# Mutating a minibinder against a FeoA-like domain

The binder covers a patch of the target where an exposed strand edge runs beside a helix, mixing hydrophobic side chains with several arginines. The target is a ferrous iron transporter FeoA-like domain-containing protein from an unclassified Sulfurovum.

Target: MLLNELDENTKAVITSINAGRELKSRLYSFGLTKGKEFKVKRYSLNKNVVEIEVDRSLVGLRRGESEKIEVEIIS

Starting binder, 92 residues: QLYRLDNFLEAADPEQGRRLLDKLKSMPLKSIRIDFDREGDEYWVTLFLRYKDGSLRVVFVVRNSEEEARAFVAEVKGLPASVTITFRELSQ

Here is the predicted structure of the unmutated complex.
């Protein structure tokens, strides 16, 4: 399933990043790699941006980014 | 602990942008990386806020005008010299 399909407060793990080289490199600079665990914190009012907590960081992702990240729900 | 900002997910108007700038001046930041790109009719400014404790926060400022988006970038670049600021335009 895709990261942008998760509900708020869902804990999940990244299983795949389906992006080209530049977008993948940008996601890596956010600390987003395969096998990374995270928690969905909130969505923007229009749901175009999702905020996730990964390690000690709070990372906003726009729809064009979050829809390219495959995940598995942990809890 | 993570540092909180106002609703950074939709800093899409001038007032939210001014509040973000004011907060940036008082935050314990080590560096700011600025990525600039266009998506459709929107101009996206991505701020990678690296705190002195090593934590990261990624926020967006969105404008419908390139001039307005670049004006915001210029204001971030004008922050105190104690913060390392880098800028990158992303190509399509």

All structures and outcomes here are predictions, untested by experiment. Each variant is compared with the parent sequence, the best design up to that point.

## Alanine 11 to valine

Q: Binder Ala11 sits in a loop, without steady target contact. Can valine matter here?

A: The variant is more likely to bind, by the model, and becomes the parent. Val11 makes no steady contact either, so the effect is probably indirect. Binder Asp6 gains a backbone hydrogen bond to target Arg42, and binder Asp35 replaces Asp37 as the salt-bridge partner of target Arg26.

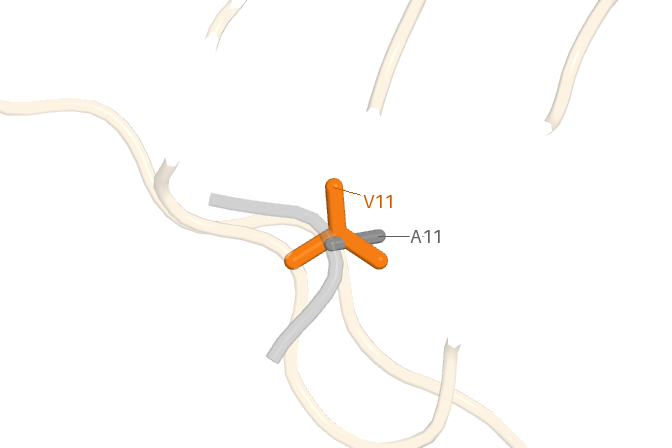
Alanine 11 to valine, old side chain gray and new orange, with no target residue (otherwise blue) near enough to draw. Throughout, dashed lines are the polar contacts of just the one model drawn; only those that persist from model to model count as bonds in the text.

## Phenylalanine 60 to tyrosine

Q: On the binder's third strand, Phe60 rests against target Val49, Gly60, Leu61 and Arg62. What does adding a hydroxyl do?

A: Predicted binding becomes more likely, and Tyr60 is carried forward. It keeps most of the packing and hydrogen-bonds to target Arg26, Glu65 and the Gly60 backbone. The hydroxyl apparently reaches polar partners that phenylalanine cannot use.

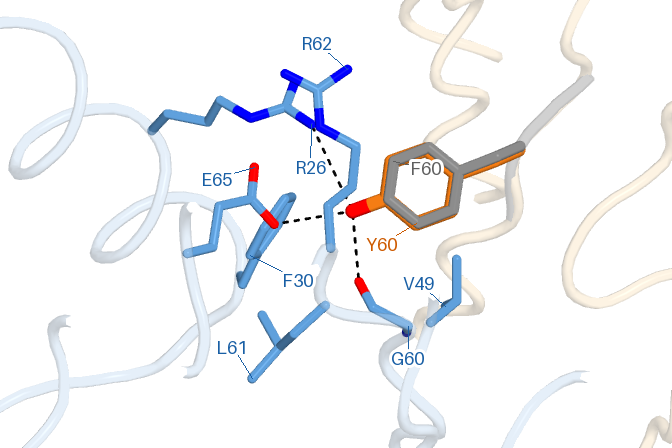
Phenylalanine 60 to tyrosine, with target Arg26, Val49, Gly60, Arg62 and Glu65.

## Tryptophan 44 to aspartate

Q: Trp44, on the binder's second strand, lies against target Val49 and Arg62. Can an acid serve instead?

A: By the model, this variant is far less likely to bind. Asp44 forms a salt bridge with target Arg62, but that seemingly cannot replace the ring's broad packing.

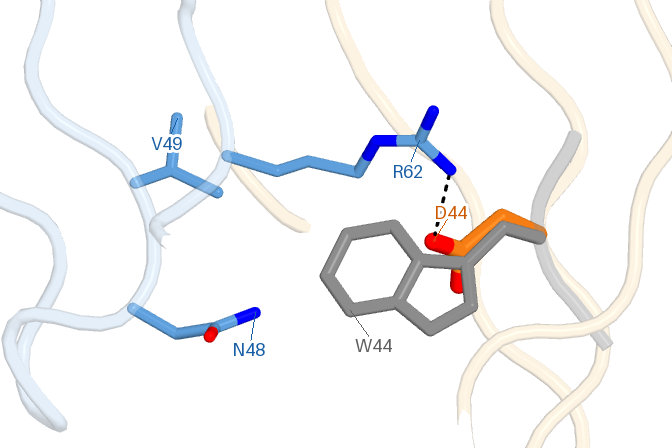
Tryptophan 44 to aspartate, with target Asn48, Val49 and Arg62.

## Leucine 9 to asparagine

Q: Binder Leu9 nestles from its loop among target Arg42, Ser44, Val49 and Glu51. Does asparagine suit these mostly polar neighbors?

A: The modelled chance of binding falls sharply. Asn9 retains only target Ser44 and Val49, suggesting that the site favors leucine's nonpolar bulk.

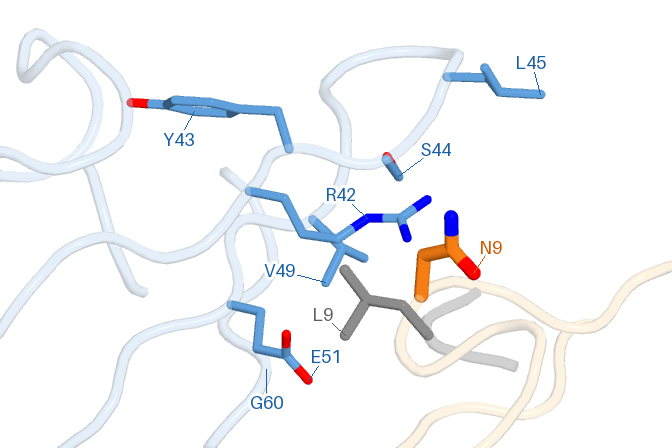
Leucine 9 to asparagine, with target Arg42, Ser44, Val49 and Glu51.

## Tryptophan 44 to glutamate, phenylalanine 48 to tyrosine

Q: Binder Trp44 covers target Val49 and Arg62, while Phe48, on the same strand, meets target Ser29 and Phe30. How do the two mutations fare together?

A: Binding is much less likely in the model, which cannot place the binder reliably. Losing tryptophan is a plausible cause, given the aspartate variant, but Tyr48 may contribute.

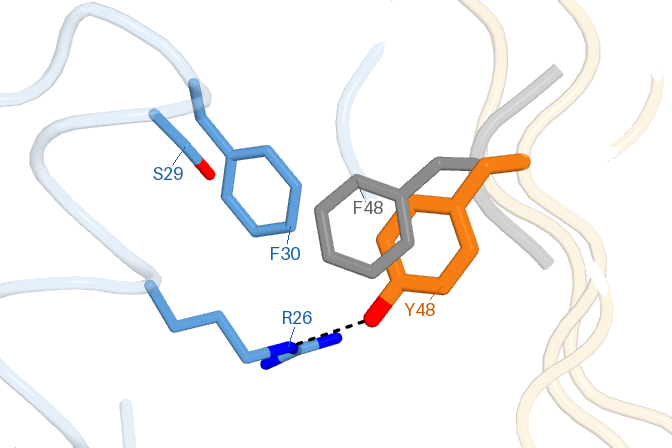
Phenylalanine 48 to tyrosine, with target Arg26, Ser29 and Phe30.

## Glutamate 10 to arginine

Q: The binder's loop residue Glu10 hydrogen-bonds to target Ser44, Asn46 and Asn48 and touches Val49. What if its charge is reversed?

A: The model rates binding far less likely and finds no dependable arrangement. Arginine probably cannot replace a carboxylate that accepts hydrogen bonds from this target loop.

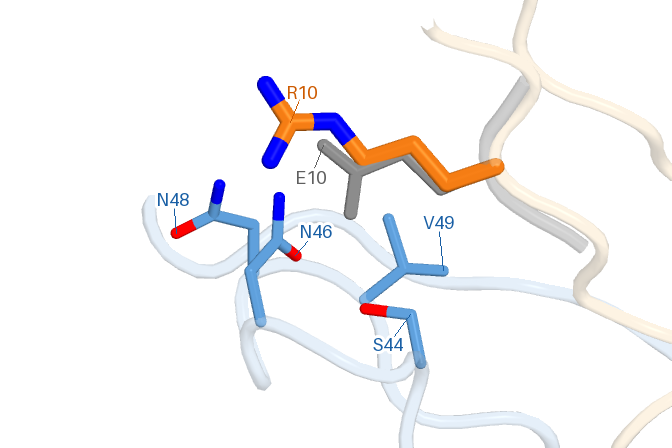
Glutamate 10 to arginine, laid onto the earlier design's pose, with target Ser44, Asn46, Asn48 and Val49.

## Glycine 54 to glutamate, valine 58 to leucine

Q: On the binder's third strand, Gly54 has no steady contact, while Val58 touches target Phe30 and Val59 and pairs its backbone with target Leu58 and Gly60. Is there room for larger residues?

A: This pair is much less likely to bind, by the model. Glu54 makes no steady contact, and Leu58 loses target Val59 and the backbone bond to Gly60. Leucine may disturb strand pairing, though replacing glycine could also strain the binder.

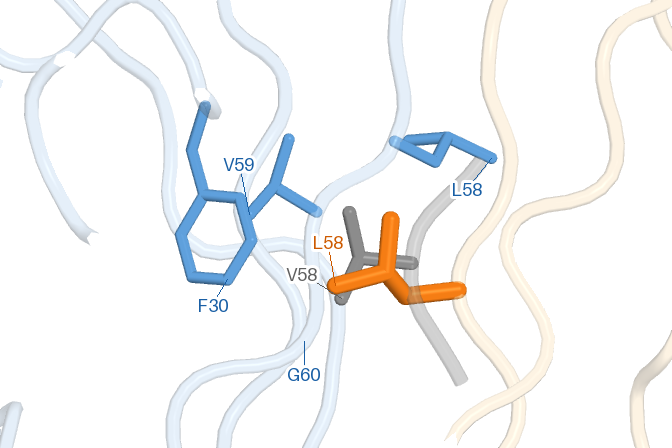
Valine 58 to leucine, with target Phe30, Leu58, Val59 and Gly60.

## Leucine 9 to proline

Q: Can proline, also nonpolar, take binder Leu9's place against target Arg42, Ser44, Val49 and Glu51?

A: The predicted likelihood of binding drops steeply. Pro9 touches the same residues, so its own contacts do not explain this. Its rigid ring may distort the loop, as neighboring Glu10 loses its bond to target Asn48.

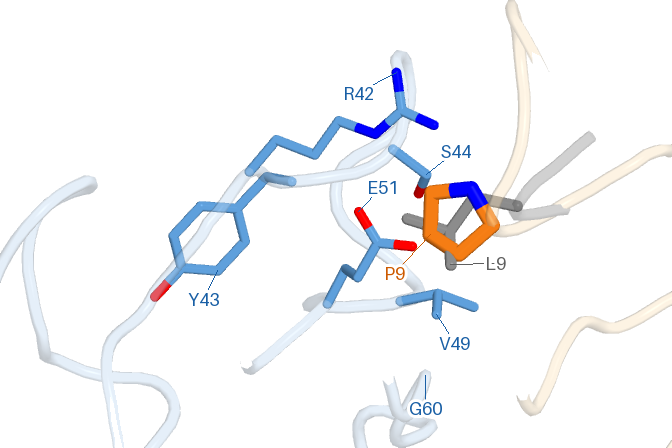
Leucine 9 to proline, with target Arg42, Ser44, Val49 and Glu51.

## Aspartate 35 to phenylalanine, leucine 56 to methionine

Q: Asp35, on the binder's first strand, forms a salt bridge with target Arg26. Leu56, on the third, touches target Phe30 and makes backbone hydrogen bonds with target Ser57 and Leu58. What happens when both change?

A: The variant is far less likely to bind, by the model, and its placement is uncertain. Phenylalanine cannot form the salt bridge, but this pair alone cannot show which mutation is responsible.

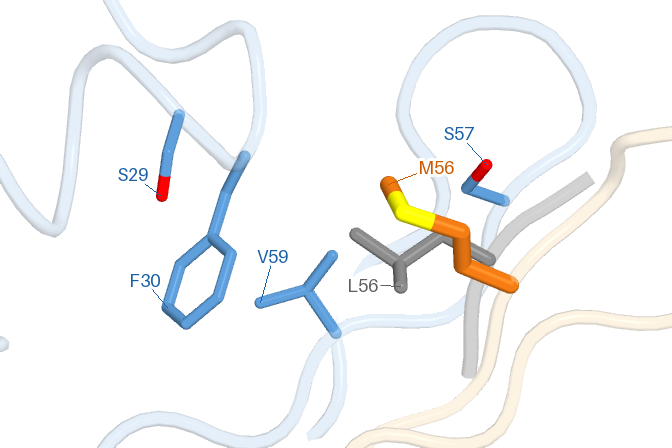
Leucine 56 to methionine, with target Ser29, Phe30, Ser57 and Val59.

## Serine 91 to asparagine

Q: Near the binder's end, Ser91 just grazes target Glu22. Does asparagine change anything?

A: Binding is about as likely as before, by the model, and the parent stays. Asn91 has no steady contact, suggesting a peripheral position.

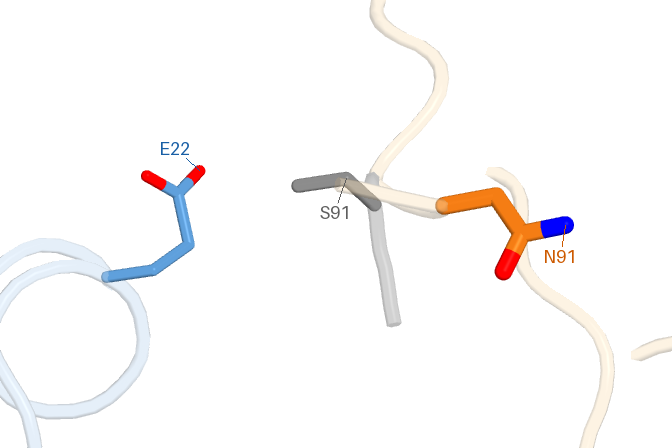
Serine 91 to asparagine, with target Glu22.

## Threonine 46 to asparagine

Q: Thr46, on the binder's second strand, leans on target Arg26 and hydrogen-bonds to it. How does an amide compare?

A: The model sees little difference, so threonine remains. Asn46 bonds to target Arg26 and Arg62, but losses elsewhere, including binder Asp35's salt bridge, may offset the gain.

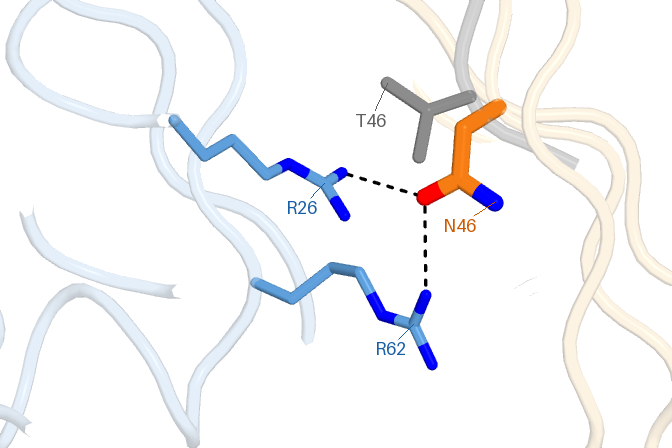
Threonine 46 to asparagine, with target Arg26 and Arg62.

## Leucine 9 to glutamine

Q: Glutamine is longer than asparagine. Can it fill binder Leu9's spot among target Arg42, Ser44, Val49 and Glu51?

A: It leaves the binder less likely to bind, by the model. Gln9 reaches target Arg42 and Glu51 but misses Ser44 and Val49. Neither amide seems to fill the site as leucine does.

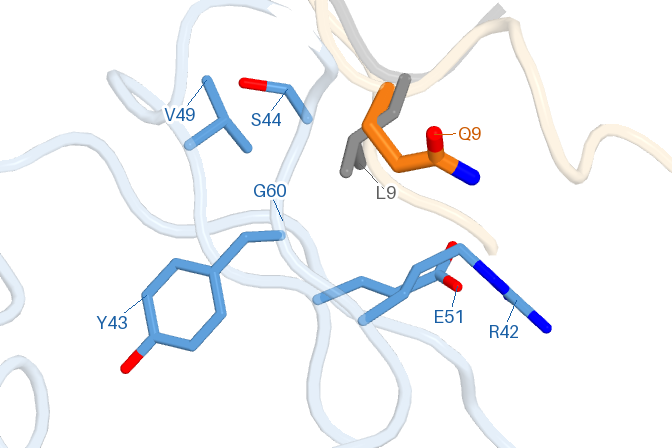
Leucine 9 to glutamine, with target Arg42, Ser44, Val49 and Glu51.

## Leucine 9 to isoleucine, tyrosine 60 to phenylalanine

Q: Binder Leu9 contacts target Arg42, Ser44, Val49 and Glu51, and binder Tyr60 bonds to target Arg26, Glu65 and Gly60. Are close relatives interchangeable with them?

A: Modelled binding becomes less likely. Ile9 misses target Val49, and Phe60 loses the hydrogen bonds. The reversal at position 60 could explain the result, so isoleucine's share is unclear.

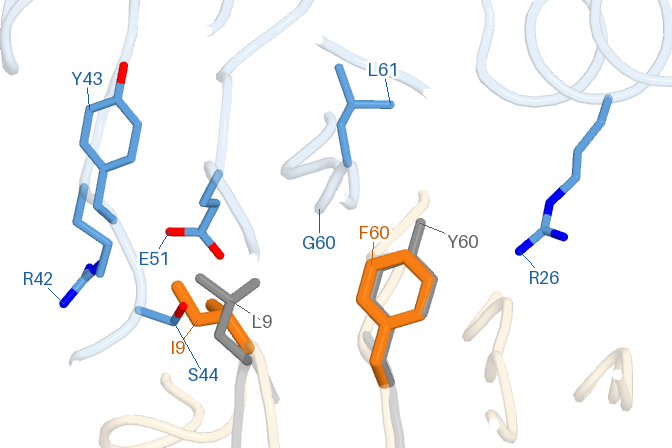
Leucine 9 to isoleucine and tyrosine 60 to phenylalanine, with target Arg26, Arg42, Ser44, Glu51 and Gly60.

## Leucine 56 to lysine

Q: Binder Leu56 sits against target Phe30 while its backbone bonds to target Ser57 and Leu58. How does lysine do here?

A: The model makes this variant much less likely to bind. The backbone bonds survive, but the Phe30 contact and two salt bridges elsewhere disappear. A positive charge is probably unwelcome beside this hydrophobic patch.

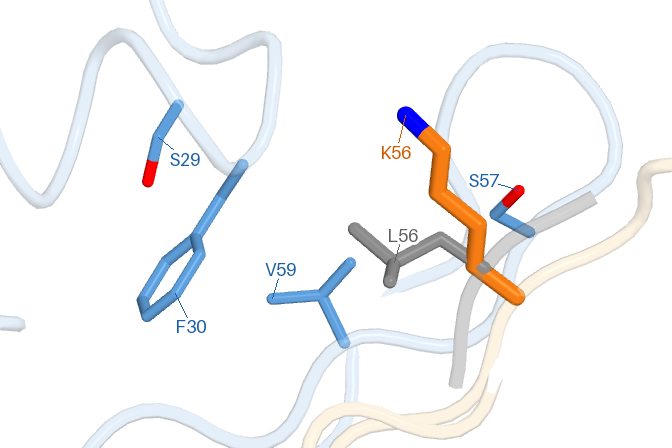
Leucine 56 to lysine, with target Ser29, Phe30, Ser57 and Val59.

## Arginine 57 to tryptophan

Q: Arg57, on the binder's third strand, lies along target Leu58 and hydrogen-bonds to the backbone of target Arg56. Would a large ring suit it?

A: Binding is less likely, by the model. Trp57 keeps the Leu58 contact but loses the hydrogen bond, which may account for the decline.

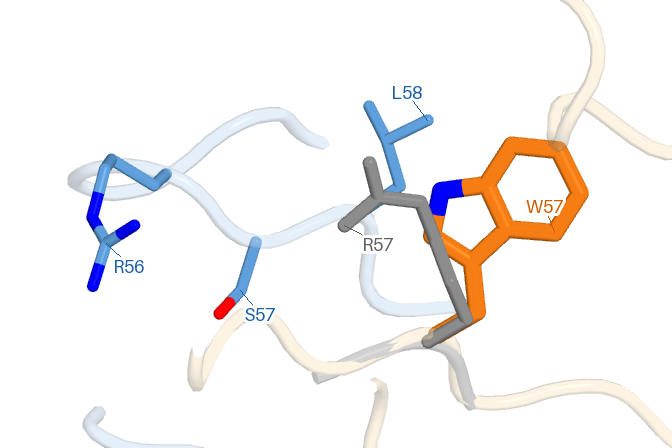
Arginine 57 to tryptophan, with target Arg56, Ser57 and Leu58.

## Arginine 33 to lysine

Q: From the binder's first strand, Arg33 hydrogen-bonds to target Ser29. Is lysine equivalent?

A: The predicted chance of binding goes down. Lys33 only brushes target Ser29, and binder Phe48 and Leu56 each lose a contact with that helix. Arginine's reach probably matters beyond its charge.

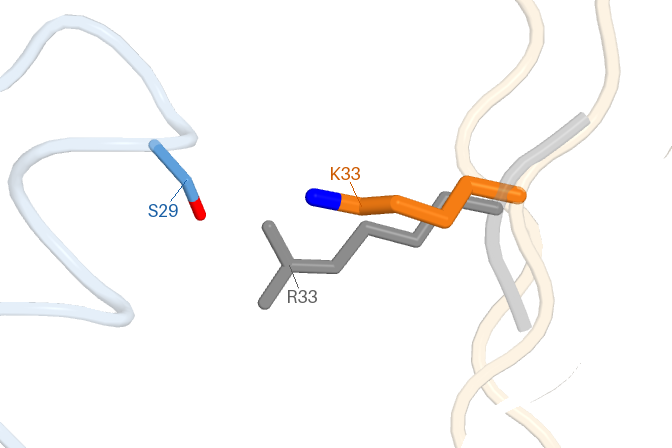
Arginine 33 to lysine, with target Ser29.

## Glutamate 39 to asparagine, leucine 56 to methionine

Q: Glu39, on the binder's first strand, now scarcely meets target Arg62, while binder Leu56 touches target Phe30 and bonds to Ser57 and Leu58. What does methionine do in this pairing?

A: The variant is more likely to bind, by the model, and both mutations enter the parent. Asn39 has no steady contact. Met56 keeps the backbone bonds and rests against target Ser57 instead of Phe30. Neither mutation can be credited alone, but methionine's acceptance here points to Phe35 as the earlier problem.

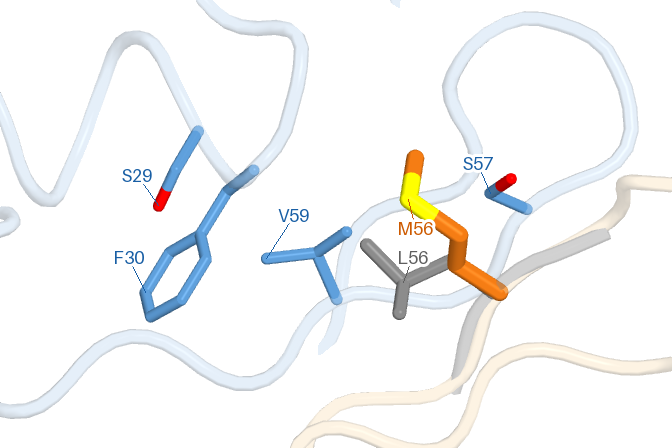
Leucine 56 to methionine, with target Ser29, Phe30, Ser57 and Val59.

## Arginine 4 to valine

Q: The binder's loop residue Arg4 starts out near the like-charged target Arg42 but now has no steady contact. Does removing its charge matter?

A: The modelled likelihood of binding is essentially unchanged, and Arg4 stays. Val4 also lacks steady contact, so there may be little repulsion left to relieve.

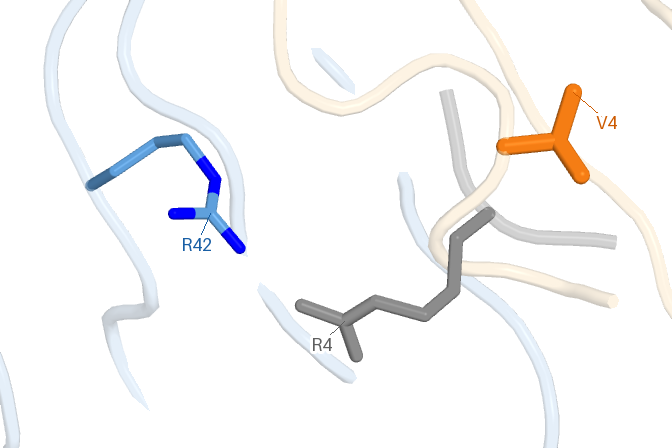
Arginine 4 to valine, with target Arg42.

## What this target wants

The best design carries alanine 11 to valine, glutamate 39 to asparagine, leucine 56 to methionine and phenylalanine 60 to tyrosine. By the model, it is far more likely to bind than the starting binder, and its interface is confidently predicted.

Final binder: QLYRLDNFLEVADPEQGRRLLDKLKSMPLKSIRIDFDRNGDEYWVTLFLRYKDGSMRVVYVVRNSEEEARAFVAEVKGLPASVTITFRELSQ

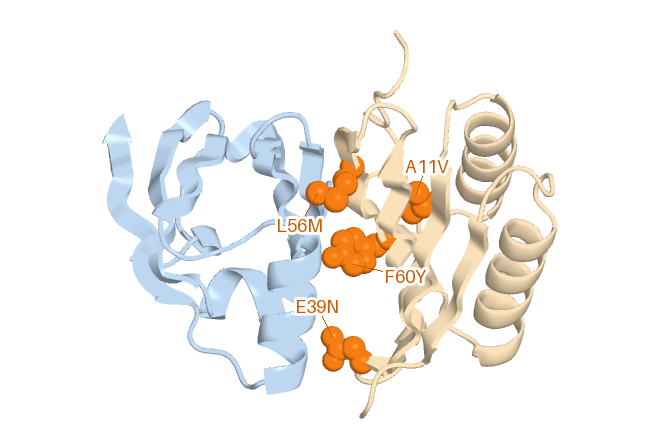
The final complex, target pale blue and binder pale orange, with mutated side chains as orange spheres.

The predictions favor a binder strand paired with target Leu58 and Gly60, with an uncharged residue such as methionine at binder position 56, arginine at 57 and valine at 58. Around target Val49, they favor leucine at binder position 9, tryptophan's broad ring at 44, and tyrosine at 60, which both packs and hydrogen-bonds.

The favored polar contacts are specific: binder Glu10 for the loop around target Ser44, binder Asp35 and Asp37 for target Arg26 and Arg62, and binder Arg33 for target Ser29, where binder Phe48 also rests.

The predictions argue against amides or proline at binder position 9, acids at 44, arginine at 10, lysine at 33 or 56, and tryptophan at 57. Keeping a charge or gaining a salt bridge is no assurance that a replacement fits.